# Nanobody edits against a bacterial SCP2 domain-containing protein

A methionine projects from a helix of the target, a bacterial SCP2 domain-containing protein, and the starting nanobody gathers its CDR2 side chains around it. All structures and outcomes here are computed predictions, not laboratory measurements.

Target: MAFKFLTDEWAAAVTEALKASEGFTSSANMSLQFVVTDAPEGEAKFYMDATGDTPVQAIGEMEDPDVTITSNYETASKIFKGDLNTQMAFMTGKIKVAGNMAKLMTQQVALGHYATATAGVDVEY

Starting binder: QLQLVESGGGLVQAGGSMRLSCAASRNIEYMLMGWHRQAPGKQRELVAKIFGDFTLYADSVKGRFTISRDNTKNTVYLQMNSLKVEDTAVYYCAAYDPDESRHYWGQGTQVTVSS

Predicted starting complex, target first:
């Protein structure tokens, strides 16, 4: 019953986990665009938008994300498994972060809840 | 634009200590800041990085060098202890500003460690 990483079903499962997280919904106000450069089927994109009434995670590209995060597949897998801290990934160059860093830094509580929610989804990497 | 100005370099005997400073022309709180160095005839190499509460060091300087910052002064520091002749290099302050998606470098400051 594992969701395959980087699929619509996976993104929908994450969306439901985020909606169920009181810590996330009460603290989040940001949008993140992810770009995974070498996923099994080529470059993969998905976004998480928590700037509206309810959060959504979806495959694809959104307009005007607050922050864009780019990585290879191995790094993305480790981050979503909870095996690699995103700040350390940024420090070591495993992810490229572009956009509103000031806003992202105000969202550390929400990012913690995002990490917990995503790690709680049963995913095949 | 961001300007980075290094200071504090000079001549020091092996085993000694030195502190480098990097003064930034504007707020650096949200940037990835670091120190790199370039010895004669070699490529520029990472020495240390700092972002938020996280630090990263090259293996060759772990335990001897400490990177720190004072955001109220827009300044980053490199405390260098137990200096070795191998630490002789020009030291550069560097910044990555995610908002601009842009890298900045200072002019460099020479550190010479004599035996």
């Amino acid at each position: 019953m594992a969701f395959k990483f980087l699929t619509d079903e996976w993104a929908a499962a994450v969306t439901e986990a985020l909606k169920a997280s009181e810590g996330f919904t009460s603290s989040a106000n940001m949008s993140l665009q992810f770009v995974v450069t070498d996923a099994p089927e080529g470059e993969a994109k998905f976004y998480m938008d928590a700037t509206g009434d309810t959060p959504v995670q979806a495959i694809g590209e959104m307009e005007d994300p607050d922050v864009t995060i780019t990585s290879n597949y191995e790094t993305a897998s480790k981050i979503f498994k909870g095996d690699l801290n995103t700040q350390m990934a940024f420090m070591t160059g495993k992810i490229k972060v572009a956009g509103n860093m000031a806003k992202l830094m105000t969202q550390q509580v929400a990012l913690g809840h995002y990490a917990t929610a995503t790690a709680g989804v049963d995913v095949e990497y | 634009q961001l300007q980075l100005v290094e200071s504090g370099g000079g001549l020091v005997q092996a085993g000694g200590s030195m502190r480098l400073s990097c003064a930034a022309s504007r707020n650096i709180e949200y940037m990835l800041m670091g120190w790199h160095r370039q010895a004669p005839g070699k490529q520029r190499e990472l020495v240390a990085k700092i972002f938020g509460d996280f630090t990263l060091y090259a293996d060759s300087v772990k335990g001897r060098f400490t990177i720190s910052r004072d955001n109220t002064k827009n300044t980053v520091y490199l405390q260098m202890n137990s200096l070795k002749v191998e630490d002789t290099a020009v030291y550069y302050c560097a910044a990555y500003d995610p908002d601009e998606s842009r890298h900045y470098w200072g002019q460099g400051t020479q550190v010479t460690v004599s035996s």

Numbering is sequential along each chain, not by an antibody scheme. Each mutant edits the current lead, initially the starting binder, and is compared with it.

## P to L at position 98

Q: True or false: P to L at position 98 weakens predicted binding.

A: True, greatly. This CDR3 proline rests against target M101 and forms a backbone hydrogen bond with target G99. With leucine, the binder cannot be placed reliably, perhaps because the proline ring shapes the loop.

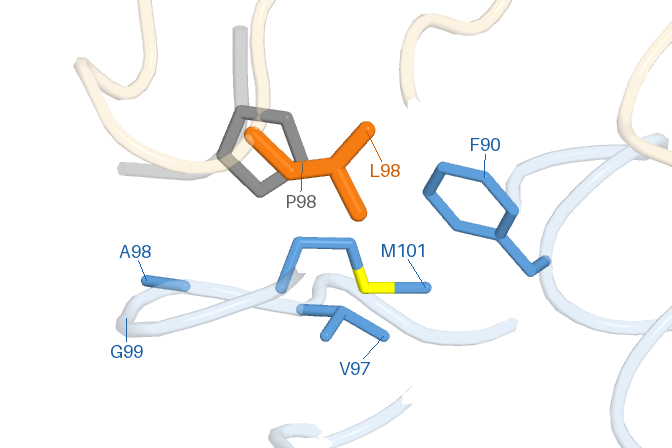
P (gray) to L (orange) at position 98, with target G99 and M101 among the blue residues. Dashes in these pictures mark polar contacts in a single prediction; the text counts only contacts that most of the models share.

## F to L at position 51

Q: Before I order F to L at position 51, is it predicted to hurt binding?

A: Yes, it is. This CDR2 ring spans target Q87, F90, M91, M101 and M105. Leucine reaches only F90 and M91, and seems too small for this largely hydrophobic patch.

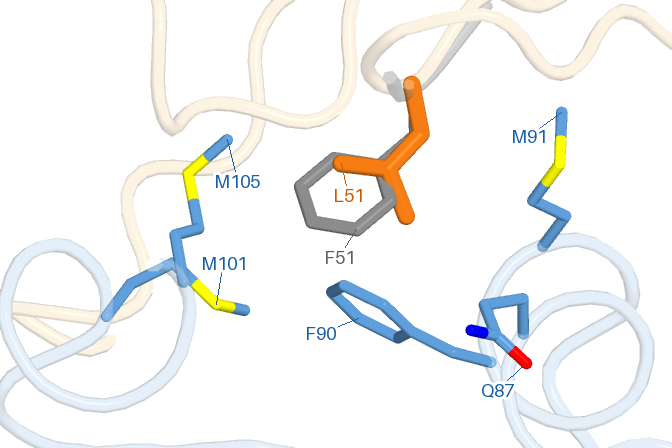
F to L at position 51, with target Q87, F90, M91, M101 and M105.

## Y to D at position 96

Q: How does Y to D at position 96 compare with the current lead in predicted affinity?

A: It falls short. The CDR3 tyrosine lies against target F90 and hydrogen-bonds to the backbone of target V97, in a strand. The shorter aspartate loses that bond and only grazes F90.

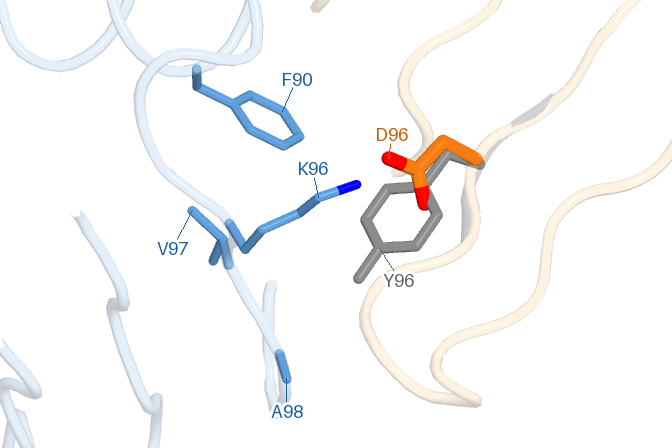
Y to D at position 96, with target F90 and V97.

## K to L at position 49, L to M at position 56

Q: Do K to L at position 49 and L to M at position 56 improve predicted binding?

A: No, they make it far worse. Binder K49 touches target M91 and hydrogen-bonds to its backbone, while binder L56 covers target M91 and T92. The mutant has no dependable docking. Leucine cannot supply lysine's side-chain bond, but neither edit is tested alone.

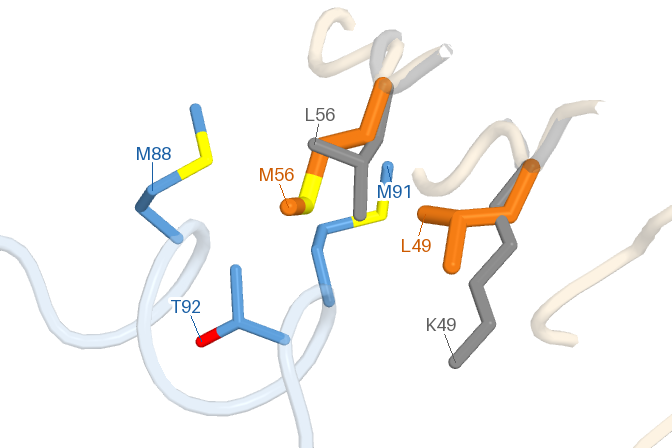
K to L at position 49 and L to M at position 56, overlaid on the earlier pose beside target M91 and T92.

## Y to T at position 96

Q: Would you expect Y to T at position 96 to help engage the target?

A: No, it is expected to hinder engagement. Threonine keeps no stable contact, probably lacking the reach to target F90 and V97. Binder L56 also loses touch with target M91.

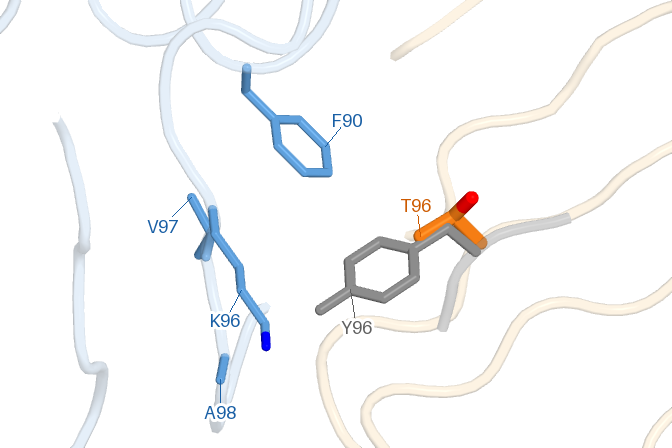
Y to T at position 96, with target F90 and V97.

## E to Q at position 29, Y to G at position 96

Q: Is predicted binding enhanced by E to Q at position 29 with Y to G at position 96?

A: No, it is sharply diminished. Binder E29 only brushes target M105, and neither new residue holds a contact. The bond between binder P98 and target G99 also disappears. Losing tyrosine is a plausible cause, though the edits are not separated.

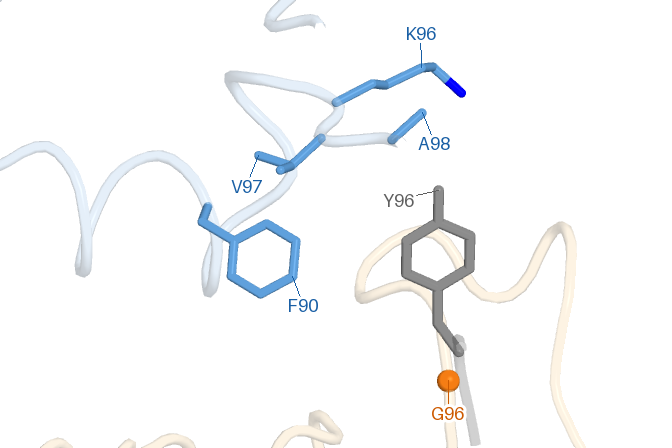
Y to G at position 96, with target F90 and V97.

## L to K at position 56

Q: True or false: L to K at position 56 loosens modelled binding.

A: True, by a wide margin. Leucine sits against target M91 and T92, whereas lysine leaves the binder's placement uncertain. A charge is probably costly against the nonpolar methionine.

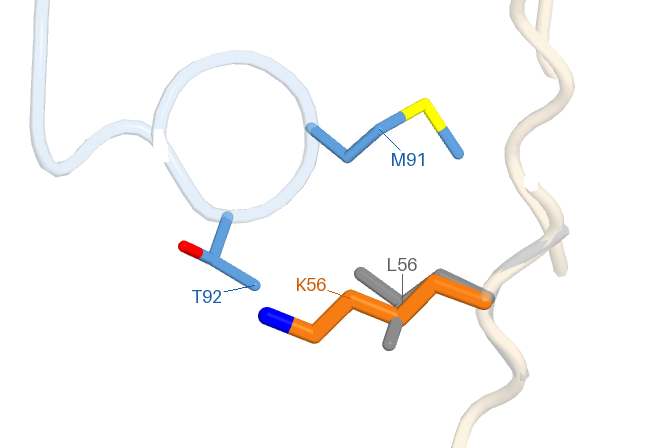
L to K at position 56, overlaid on the earlier pose beside target M91 and T92.

## Y to L at position 30

Q: Before Y to L at position 30 goes on the order sheet, does it hurt predicted binding?

A: No, it helps, and this mutant becomes the current lead. In CDR1, leucine keeps tyrosine's contacts with target M101 and A102 but gives up M105. Elsewhere, binder S101 gains a hydrogen bond to target K96. A smaller side chain may seat better against this helix.

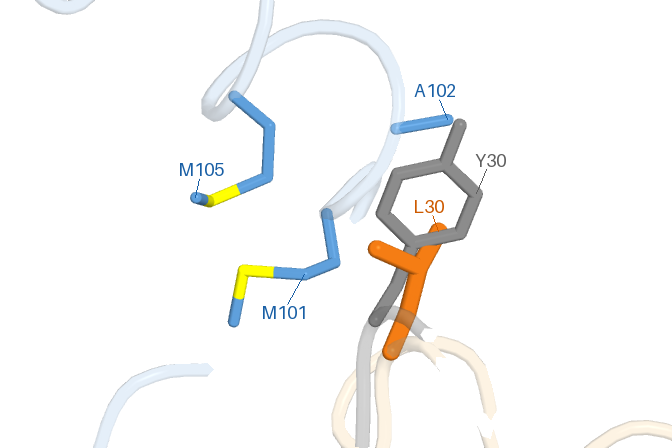
Y to L at position 30, with target M101, A102 and M105.

## D to E at position 99

Q: How does D to E at position 99 compare in computed affinity?

A: It closely matches the current lead and is not kept. Both acids hydrogen-bond to the backbone of target M101. Glutamate loses a backbone bond to target G99, apparently at little cost.

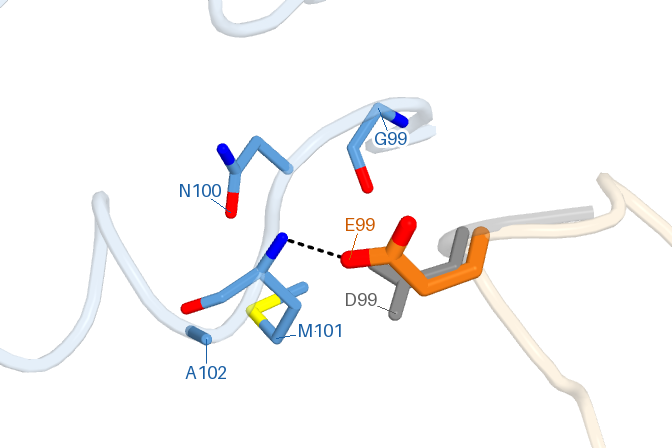
D to E at position 99, with target G99 and M101.

## S to D at position 101

Q: Does S to D at position 101 improve predicted binding?

A: No, it makes it worse. Serine's hydrogen bond to target K96 becomes a salt bridge, and aspartate also meets target A98. These contacts look favorable and do not explain the loss.

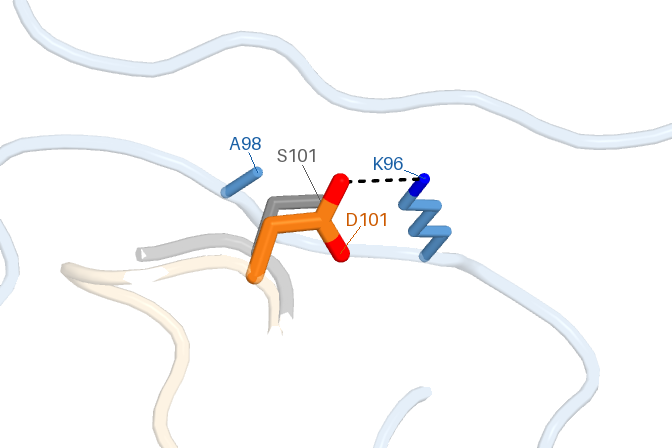
S to D at position 101, with target K96 and A98.

## I to V at position 50

Q: Would you expect I to V at position 50 to help engagement?

A: No, predicted engagement seems unaffected, so isoleucine stays. Either residue only skims target M91, which may be why the trim matters little.

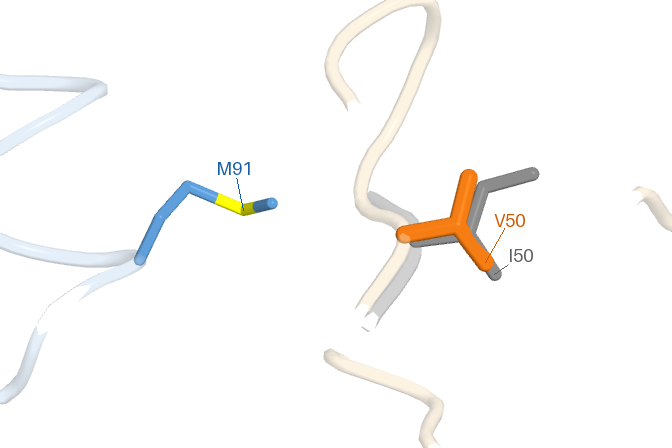
I to V at position 50, with target M91.

## Y to F at position 96

Q: Is modelled binding enhanced by Y to F at position 96?

A: No, it is greatly diminished. Phenylalanine retains a ring for target F90 but lacks the hydroxyl to bond with target V97, and no reliable pose emerges. The hydroxyl therefore seems important, though the contacts do not explain why aspartate and threonine cost less in the starting binder.

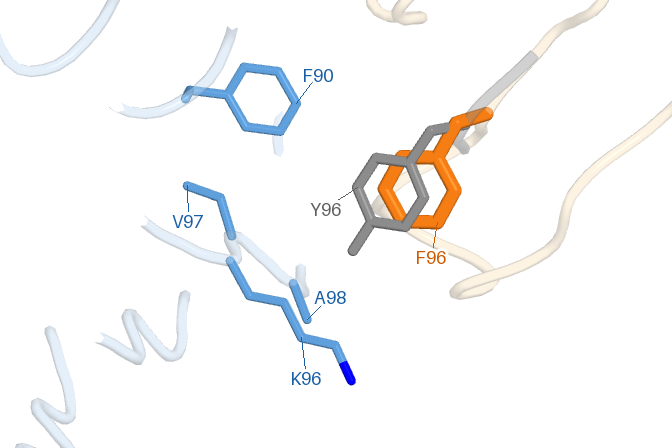
Y to F at position 96, with target F90 and V97.

## T to I at position 55

Q: True or false: T to I at position 55 weakens predicted binding.

A: False; it is roughly equal, and threonine stays. Polar or nonpolar, this residue makes only glancing contact with target M91.

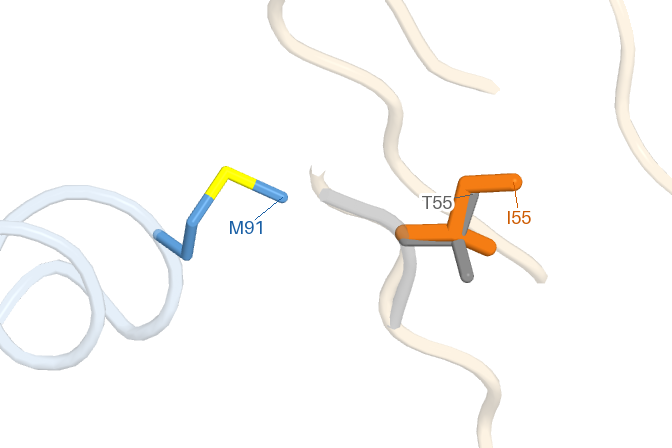
T to I at position 55, with target M91.

## F to L at position 54

Q: Before I order F to L at position 54, does computed binding suffer?

A: No, it improves, and the edit is carried forward. In the current lead, phenylalanine rests only on target Q87. Leucine reaches target M91 as well, suggesting that its branched shape fits this helix better.

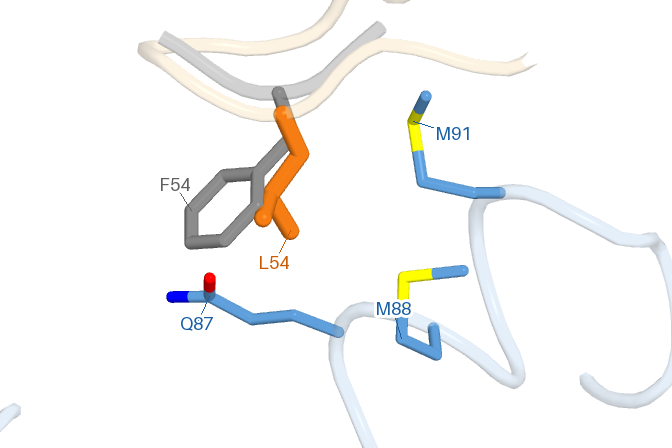
F to L at position 54, with target Q87, M88 and M91.

## D to E at position 99, S to P at position 101

Q: How does D to E at position 99 with S to P at position 101 compare in predicted affinity?

A: It outperforms the current lead, and both edits are kept. Glutamate preserves the bond to target M101's backbone, while proline trades serine's bond with target K96 for packing against target A98. Glutamate alone is neutral in an earlier lead, so proline may drive the gain, perhaps by stiffening CDR3, but it is never tested alone.

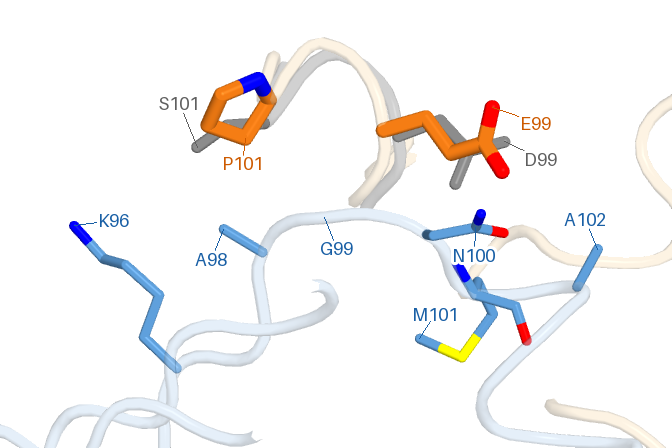
D to E at position 99 and S to P at position 101, with target K96, A98 and M101.

## L to M at position 32

Q: Does L to M at position 32 improve predicted binding?

A: No, it is roughly neutral, and leucine stays. Both side chains nestle against target F90 and M91, which seem to accept either hydrophobic shape.

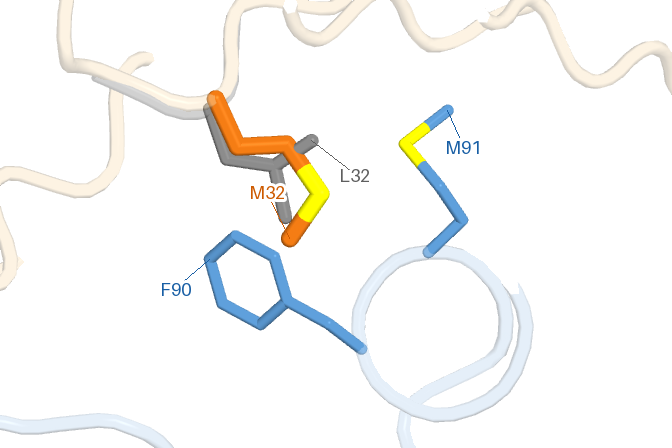
L to M at position 32, with target F90 and M91.

## Y to T at position 96, E to D at position 99

Q: Would you expect Y to T at position 96 with E to D at position 99 to help engagement?

A: No, predicted engagement is far poorer. In the current lead, these positions bond to the backbones of target V97 and M101; the mutant cannot be docked with confidence. Threonine is the likelier cause, since it hurts alone, while the acids perform alike in an earlier lead.

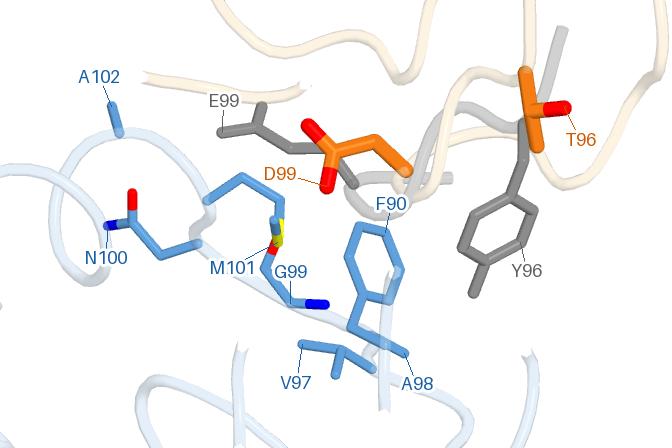
Y to T at position 96 and E to D at position 99, with target F90, V97 and M101.

## What this target wants from a binder

The best design carries Y to L at position 30, F to L at position 54, D to E at position 99 and S to P at position 101. It is predicted to bind far better than the start, with a confidently modelled interface.

Final binder: QLQLVESGGGLVQAGGSMRLSCAASRNIELMLMGWHRQAPGKQRELVAKIFGDLTLYADSVKGRFTISRDNTKNTVYLQMNSLKVEDTAVYYCAAYDPEEPRHYWGQGTQVTVSS

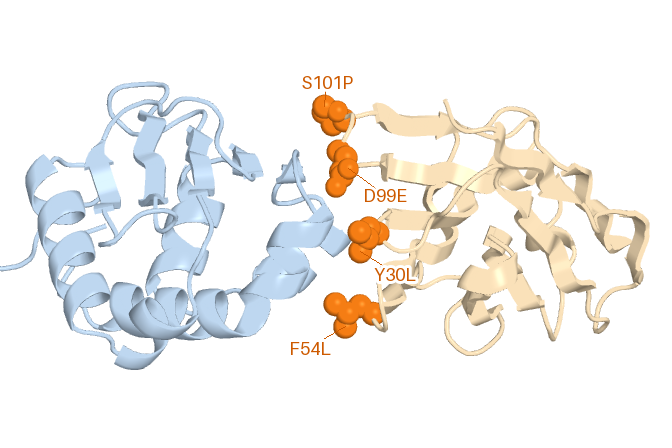
The final complex, with the target pale blue, the binder pale orange and side chains that differ from the start as orange spheres.

The predictions favor hydrophobic cover over target F90, M91 and M101, edged by hydrogen bonds to the target's backbone. On the binder, that means an aromatic ring at 51, leucine at 30, 54 and 56, and leucine or methionine at 32. Binder K49, Y96, P98 and an acid at 99 supply the hydrogen bonds, and proline at 101 is favored alongside E99.

They disfavor every tested replacement of binder Y96, even phenylalanine, as well as leucine at 51 or 98, lysine at 56, aspartate at 101, and leucine at 49 paired with methionine at 56. Peripheral positions 50 and 55 tolerate the edits tried but gain nothing from them.